# Interface variants of a minibinder against D-lyxose ketol-isomerase

Target, D-lyxose ketol-isomerase: MVSQKEYKDIHQKCLSYFEKAGIVLTQNEVEDLEVTDFGLDRVQEMGLQLVVYVNTERCCAKELVLLPRQTCPEHTHPPVGDSEGKEETFRCRQGTVYLYVPGSKTDEPKALPPADKKQYYTVWNEIVLKPGEQYTISPNTPHWFQGGEEGAVVSEFSTKSTDENDVFTDPEITRTNENEA

Starting minibinder, 92 residues: GLPALFALTPALKKLIRRAYREADEETYKMAIEMTEMLHAHGVITDDQAKTAIAKARDYKNMSAEELIKMLFGLLARLYKHKREVQAREAAQ

Here is the predicted structure of the unmutated complex.
């Protein structure tokens, strides 16, 4: 769980990231900024910050912030009901994103997950995104990503998002969230 | 039903963010109301609801951090419940 102090510090950093990227947020979007540690209590290492602009039956648009070397853990957007799962495009707006998807293993990846969690990272085809570059992730495709040394701002354009149905490779993410009531 | 459960997710997330910004008396009242609503929709058990409400009513002895932790626990249970309802409806 992110502490109140750490939440406020990260929130302020995210506003600075958006300003540098030339992204204007409304006051409601500033207040709706999400900070997640995935229940791992290691937000600087494994975490994600985001604002949702819109999420309808047909489309979802978000802005993501990755702190320096912050990892979003490996997960999949599976089929849900009649949906084939979320198809999403990452477009880097500022900094660098290291994205990992299935395919040919990159020999010397530029990002590594926390060493004690390496067993939960199974895809290693590296896609490097710099400002203006983008990549589309097919539904039901495991992926993880990490901010570069300066962090990153990423626009996400997708079909409908149902984050509660995401499947994380690390089983601790699910267990931690289920036991806190 | 399921549409009502989907409406609860953004409301609970907004409450968590409010608790991070300011955990005042109104925030604790909103947490009690959210807990009652989740209970009414079958998301949490009677015992879980009684425990959570009792803690939130004694807010002078409950820190903002404890409130936030409780609210994340409710969010996790809401996600789990929504997946279970979706799975049951898909199997019909």
């Amino acid at each position: 769980m992110v502490s109140q102090k750490e939440y406020k510090d990260i929130h302020q950093k995210c506003l600075s990231y958006f300003e540098k990227a030339g992204i204007v947020l409304t006051q409601n979007e500033v207040e709706d900024l999400e900070v997640t540690d995935f229940g791992l209590d290691r937000v600087q290492e494994m975490g994600l910050q985001l604002v949702v602009y819109v999420n309808t039956e047909r489309c979802c648009a978000k802005e993501l912030v990755l702190l320096p070397r912050q990892t979003c853990p490996e997960h999949t957007h599976p089929p849900v009901g009649d949906s084939e799962g979320k198809e999403e495009t990452f477009r880097c707006r500022q900094g660098t994103v290291y994205l990992y998807v299935p395919g040919s293993k990159t020999d010397e990846p530029k990002a590594l997950p926390p060493a004690d969690k390496k067993q939960y990272y199974t895809v290693w085809n590296e896609i490097v995104l710099k400002p203006g570059e983008q990549y589309t992730i097919s539904p039901n495709t495991p992926h993880w990503f990490q901010g570069g040394e300066e962090g990153a701002v990423v626009s996400e354009f997708s079909t409908k998002s149902t984050d509660e149905n995401d499947v994380f490779t690390d089983p601790e993410i699910t267990r931690t969230n289920e036991n806190e009531a | 039903g399921l549409p009502a459960l989907f409406a609860l997710t953004p409301a609970l997330k907004k409450l968590i963010r409010r608790a991070y910004r300011e955990a005042d008396e109104e925030t604790y009242k909103m947490a009690i109301e959210m807990t009652e609503m989740l209970h009414a929709h079958g998301v949490i058990t009677d015992d879980q609801a009684k425990t959570a409400i009792a803690k939130a009513r004694d807010y002078k002895n409950m820190s903002a951090e404890e409130l936030i932790k409780m609210l994340f626990g409710l969010l996790a249970r809401l996600y789990k419940h929504k997946r279970e309802v979706q799975a049951r409806e898909a199997a019909q």

The site brings together the target's N-terminal segment (Met1 to Lys8), an acidic stretch (Glu31 to Glu34), and a C-terminal region that includes Asp163, Glu164 and the tail from Asn177 to Ala181. The binder faces it with helices 1 and 4.

All structures and binding outcomes described here are computed predictions, and none has been measured. Each mutant is built on and compared with the baseline, the best design up to that point.

## 1. p.Ala76Tyr

Binder Ala76, in helix 4, only grazes target Asn177 and Glu178. With tyrosine in its place, predicted binding is much weaker, and the starting design remains the baseline. No reliable binding geometry emerges, possibly because the ring has too little room beside the target's tail.

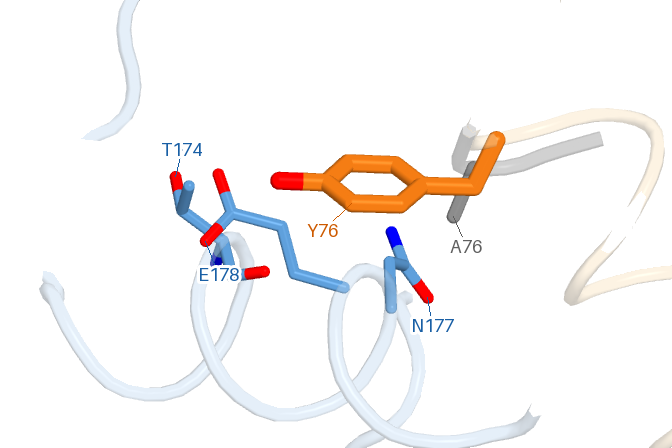
p.Ala76Tyr is overlaid on the baseline pose near target Thr174, Asn177 and Glu178, with the old side chain gray, the new one orange and target residues blue. Each close-up shows one of several predicted models, with close polar atoms joined by dashes; the description keeps to bonds found in a majority of the models.

## 2. p.Lys13Val and p.Tyr79Ile

Binder Lys13, in helix 1, forms a salt bridge with target Glu34, while Tyr79, in helix 4, rests against target Glu164. The double mutant is predicted to bind worse and is set aside. The binder shifts: Val13 has no lasting partner, Ile79 meets target Glu178, and binder Lys82 loses its salt bridge to Glu164. The lost charge pairs probably outweigh a new hydrogen bond from binder Glu65 to the target's Gln4 backbone, though neither change is tested alone.

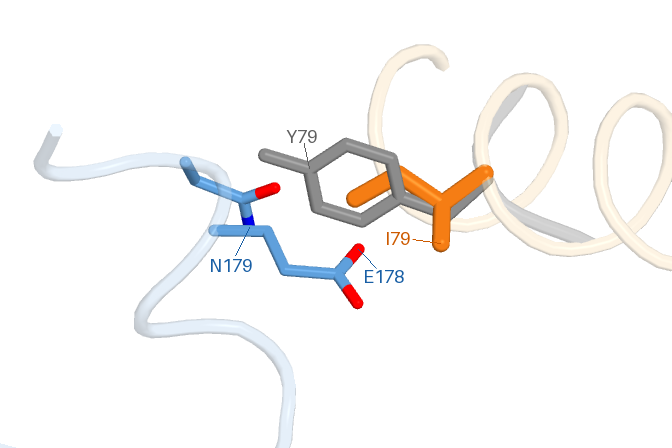
p.Tyr79Ile appears near target Glu178 and Asn179, with the old binder overlaid on the new pose.

## 3. p.Ile68Thr and p.Gln86Arg

In binder helix 4, Ile68 lies against target Met1, and Gln86 brushes target Val80 and Asn165. Predicted binding is essentially unchanged, so the baseline stands. Thr68 hydrogen-bonds to target Gln4, while Arg86 stays peripheral. Binder Ala76 and Arg83 gain contacts with the target's tail, but binder Tyr20 loses its backbone hydrogen bond to Gln4, so gains and losses may cancel.

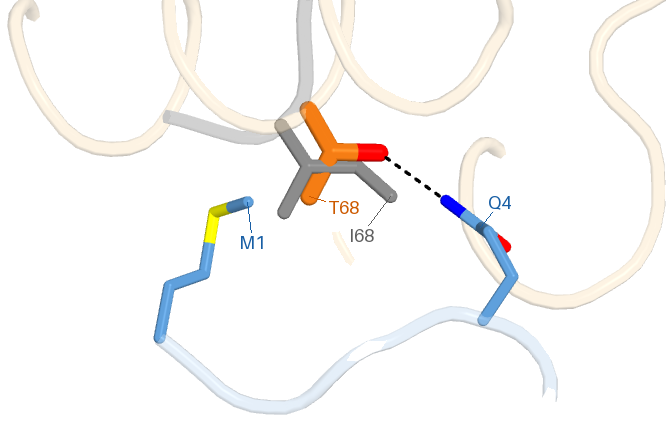
p.Ile68Thr is shown with target Met1 and Gln4.

## 4. p.Tyr20Asn and p.Arg21Leu

Binder Tyr20, in helix 1, nestles against target Val2, Gln4 and Tyr7 and hydrogen-bonds to the Val2 backbone. Its neighbour Arg21 only skims target Lys8 and Glu31. By the model, this mutant is far less likely to bind, and it is dropped. It has no dependable pose. Asparagine plausibly cannot replace the ring's broad packing surface, but losing the arginine may also matter.

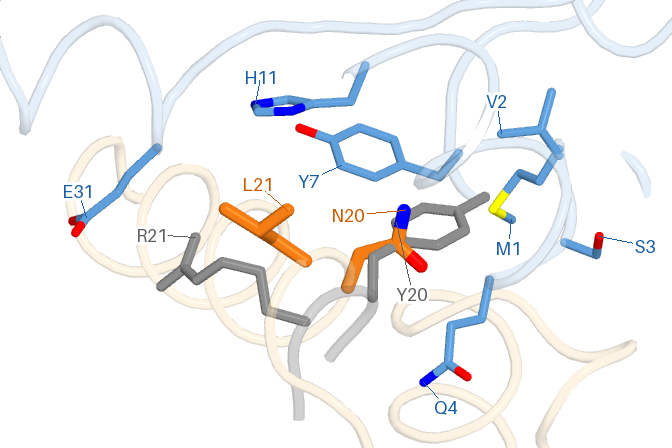
p.Tyr20Asn and p.Arg21Leu are shown with target Met1 to Gln4, Tyr7, His11 and Glu31.

## 5. p.Ala19Ser

Binder Ala19, in helix 1, hydrogen-bonds through its backbone to target Gln4. Serine leaves predicted binding about the same and is not adopted. It makes only glancing contact with Gln4, suggesting that this hydrogen bond contributes little.

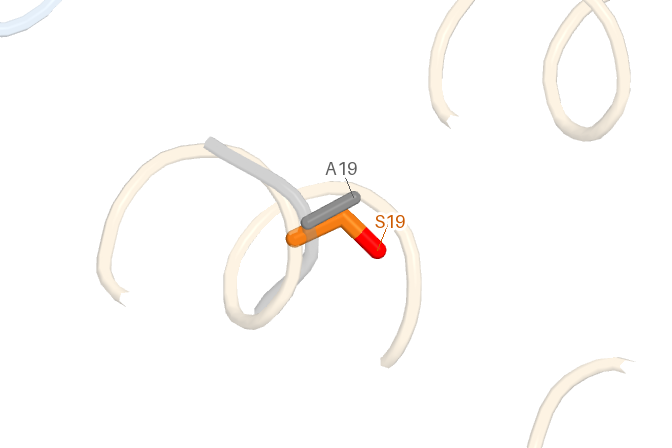
p.Ala19Ser is shown with no target residue near enough to draw.

## 6. p.Glu65Asp

Binder Glu65, in helix 4, leans on target Met1. With aspartate, the modelled interface improves, and this mutant becomes the baseline. Asp65 sits against target Ser3 and hydrogen-bonds to the Gln4 backbone, while binder Tyr20 also gains contact with Ser3. The shorter side chain probably positions its carboxylate well at the start of the target's helix, where backbone amides lack partners.

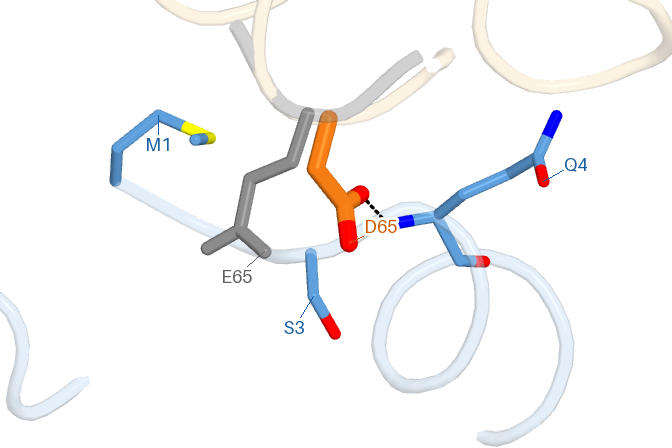
p.Glu65Asp is shown with target Met1, Ser3 and Gln4.

## 7. p.Ala76Gly

In the new baseline, binder Ala76 has no persistent target contact. Glycine makes predicted binding far weaker and is rejected. The binder cannot be placed with confidence. Contacts do not explain this, although glycine's flexibility may destabilize helix 4.

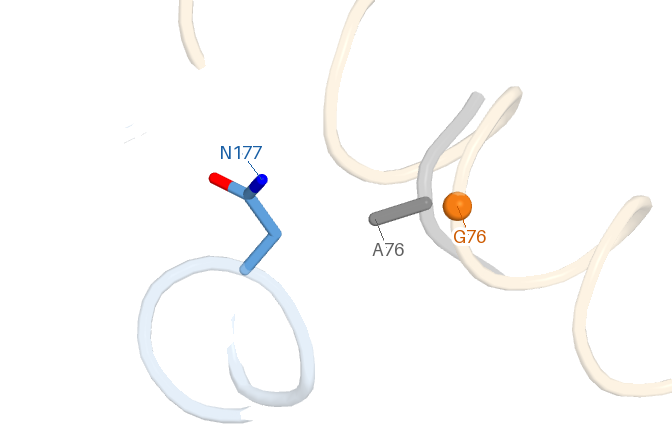
p.Ala76Gly is overlaid on the baseline pose beside target Asn177.

## 8. p.Asp65Val and p.Ala76His

Binder Asp65 engages target Ser3 and the Gln4 backbone, whereas Ala76 has no regular partner. The modelled interface deteriorates when both are replaced, and the baseline holds. Val65 touches target Met1, and His76 reaches target Glu180. Valine's inability to make the aspartate's hydrogen bond is a likely cause, though histidine's bulk may contribute.

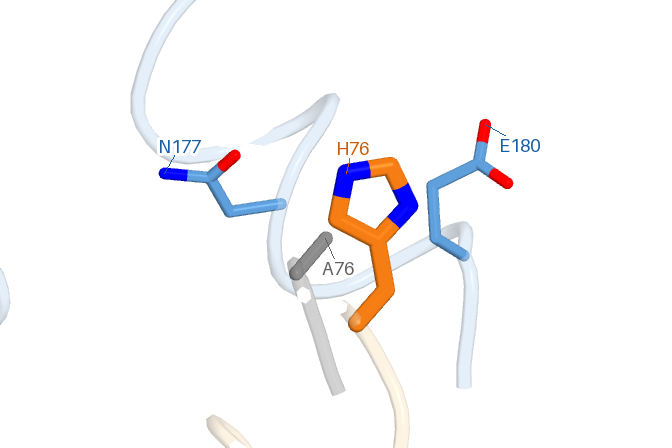
p.Ala76His is shown with target Asn177 and Glu180.

## 9. p.Arg21Lys

In the baseline, binder Arg21 lies along target Glu31 and hydrogen-bonds to its backbone. The lysine mutant is predicted to bind much worse and is discarded. Its pose is uncertain. Positive charge alone seems insufficient, and arginine's reach and hydrogen-bonding geometry may be what counts.

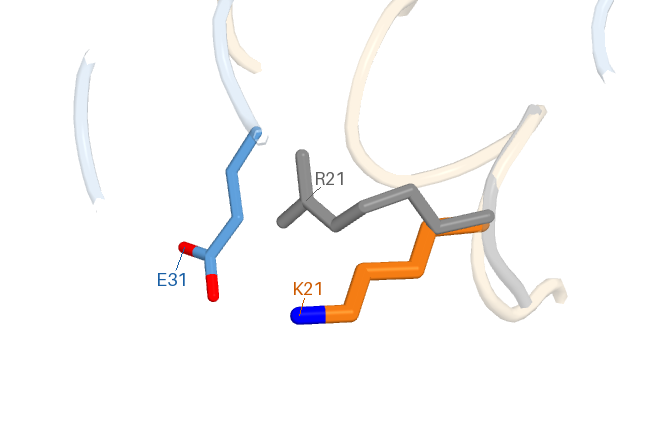
p.Arg21Lys is overlaid on the baseline pose beside target Glu31.

## 10. p.Ala52Phe and p.Phe72Asp

Binder Ala52, in helix 3, makes no sustained target contact, while Phe72, in helix 4, presses against target Met1. Predicted binding is far weaker, and neither change is kept. No convincing complex forms. Aspartate is a poor partner for a nonpolar methionine side chain, but the bulky Phe52 could also disturb the binder's fold.

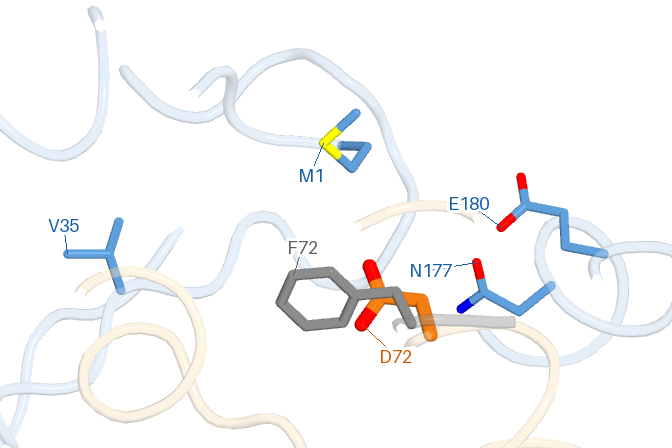
p.Phe72Asp is overlaid on the baseline pose with target Met1, Val35, Asn177 and Glu180.

## 11. p.Arg21Thr and p.Gly73Glu

Binder Arg21 holds the target's Glu31 backbone, and Gly73, in helix 4, has no stable partner. Together the changes leave the design less likely to bind, by the model, so the baseline stays. Thr21 only grazes target Gln4 and Lys8, and Glu73 finds no lasting contact. Losing the Glu31 interaction is a plausible cause, but the two effects cannot be separated.

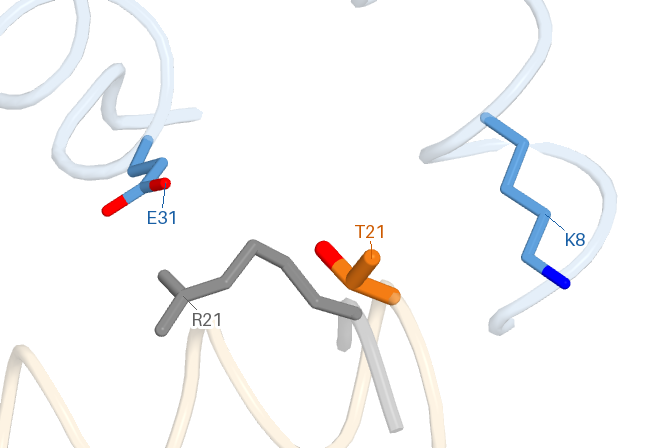
p.Arg21Thr is shown with target Lys8 and Glu31.

## 12. p.Gly73Val

Binder Gly73 lies near the target's tail without consistently touching it. The modelled interface deteriorates sharply with valine, so glycine is retained. There is no trustworthy pose, and no lost contact explains the result. A β-branched side chain may crowd the tail or strain the helix more than flexible glutamate does.

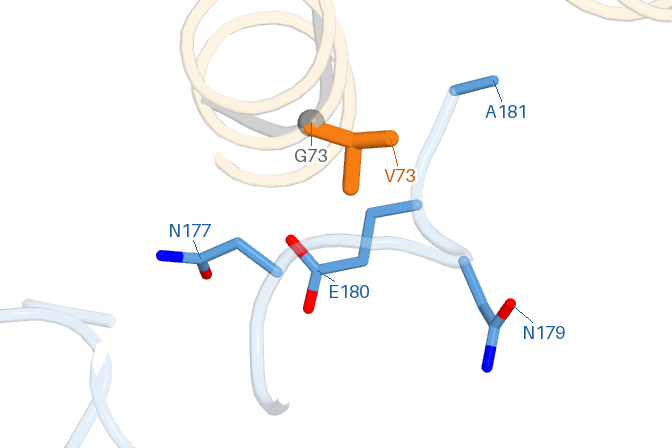
p.Gly73Val is overlaid on the baseline pose with target Asn177, Asn179, Glu180 and Ala181.

## 13. p.Lys69Glu

Binder Lys69, in helix 4, rests on target Met1. Reversing its charge gives much weaker predicted binding, and lysine stays. The binding mode is unresolved, but glutamate may be repelled by nearby target Glu180 and offer Met1 less nonpolar surface.

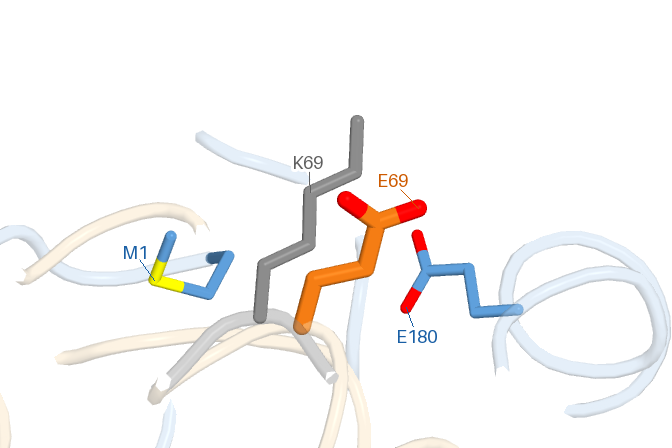
p.Lys69Glu is overlaid on the baseline pose with target Met1 and Glu180.

## 14. p.Ala76Tyr in the Asp65 background

Binder Ala76, which lacks a firm target contact in this baseline, is again replaced by tyrosine. The mutant is far less likely to bind, by the model, and is not retained. It again lacks a reliable pose. Taken with glycine and histidine, this suggests that the position needs a small, helix-favoring residue.

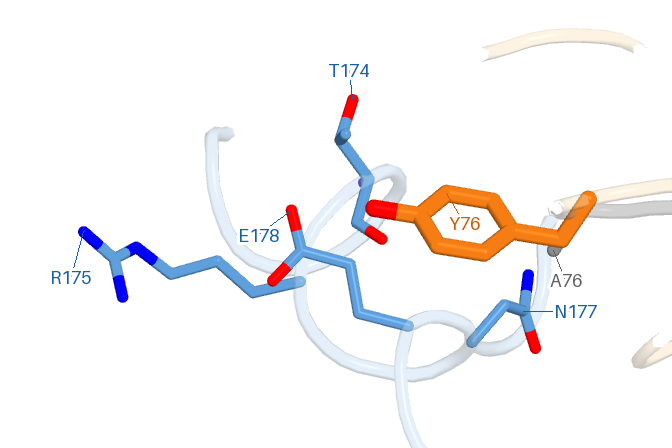
p.Ala76Tyr is overlaid on the baseline pose with target Thr174, Arg175, Asn177 and Glu178.

## 15. p.Lys82Tyr

Binder Lys82, in helix 4, lies against target Glu164 and forms a salt bridge with it. With tyrosine, the design is predicted to bind much worse, leaving the baseline in place. No clear docking arrangement emerges, probably because a bulky neutral ring cannot replace the charge pair.

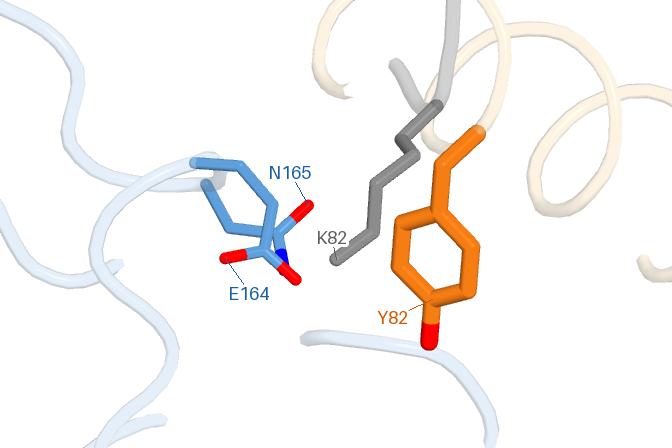
p.Lys82Tyr is overlaid on the baseline pose with target Glu164 and Asn165.

## 16. p.Phe6Asp and p.Phe72Leu

Binder Phe6, in helix 1, scarcely reaches target Glu164, and Phe72 contacts target Met1. Predicted binding is stronger, and both changes enter the baseline. Leu72 keeps the Met1 contact, which binder Asp65 now shares. However, Asp6 puts a like charge near Glu164, binder Arg17 loses its salt bridge and hydrogen bond to target Asp32, and binder Tyr20 loses its backbone hydrogen bond to target Gln4. Leucine may fit Met1 better, but the contacts do not clearly explain the gain, and neither change can be credited alone.

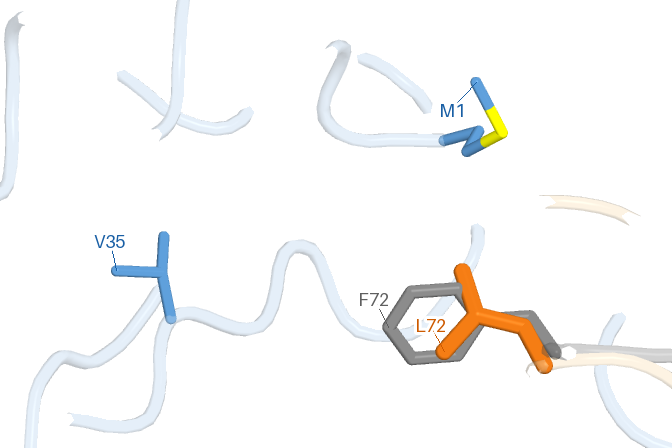
p.Phe72Leu is shown with target Met1 and Val35.

## The best design and what the predictions favor

Mutant 16 is the best of the series. It carries p.Phe6Asp, p.Glu65Asp and p.Phe72Leu, has a confidently modelled interface, and is predicted to bind far better than the starting design.

Final sequence: GLPALDALTPALKKLIRRAYREADEETYKMAIEMTEMLHAHGVITDDQAKTAIAKARDYKNMSADELIKMLLGLLARLYKHKREVQAREAAQ

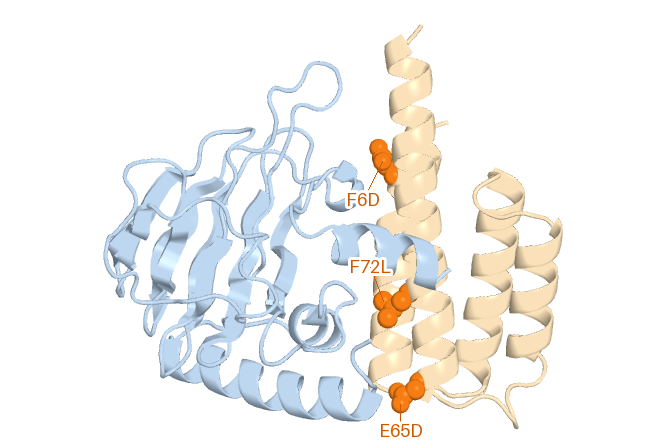
The whole final complex shows the target in pale blue and the binder in pale orange, with side chains that differ from the start as orange spheres.

The predictions favor a close grip on the target's N-terminal segment. Binder Tyr20 spreads an aromatic ring across target Val2 to Gln4 and Tyr7, and the short Asp65 hydrogen-bonds to the Gln4 backbone. Binder Leu72 and Lys69 supply aliphatic surface for target Met1.

The acidic patches favor mainly basic partners. Binder Lys13 pairs with target Glu34 and Asp163, Lys14 with Asp32, and Lys82 with Glu164. Binder Arg21 and Arg83 hydrogen-bond to the target backbone at Glu31 and Glu164 respectively, while binder Arg17 and Tyr79 add packing. Among the contact residues, single changes most directly support Arg21, Asp65, Lys69 and Lys82.

Beside the target's tail, the predictions favor small binder residues, glycine at 73 and alanine at 76. They argue against bulk at either position, glycine at 76, lysine at 21, tyrosine at 82 and an acid at 69. Less certainly, since the evidence comes from paired changes, they also disfavor an acid at 72 and the loss of the ring at 20.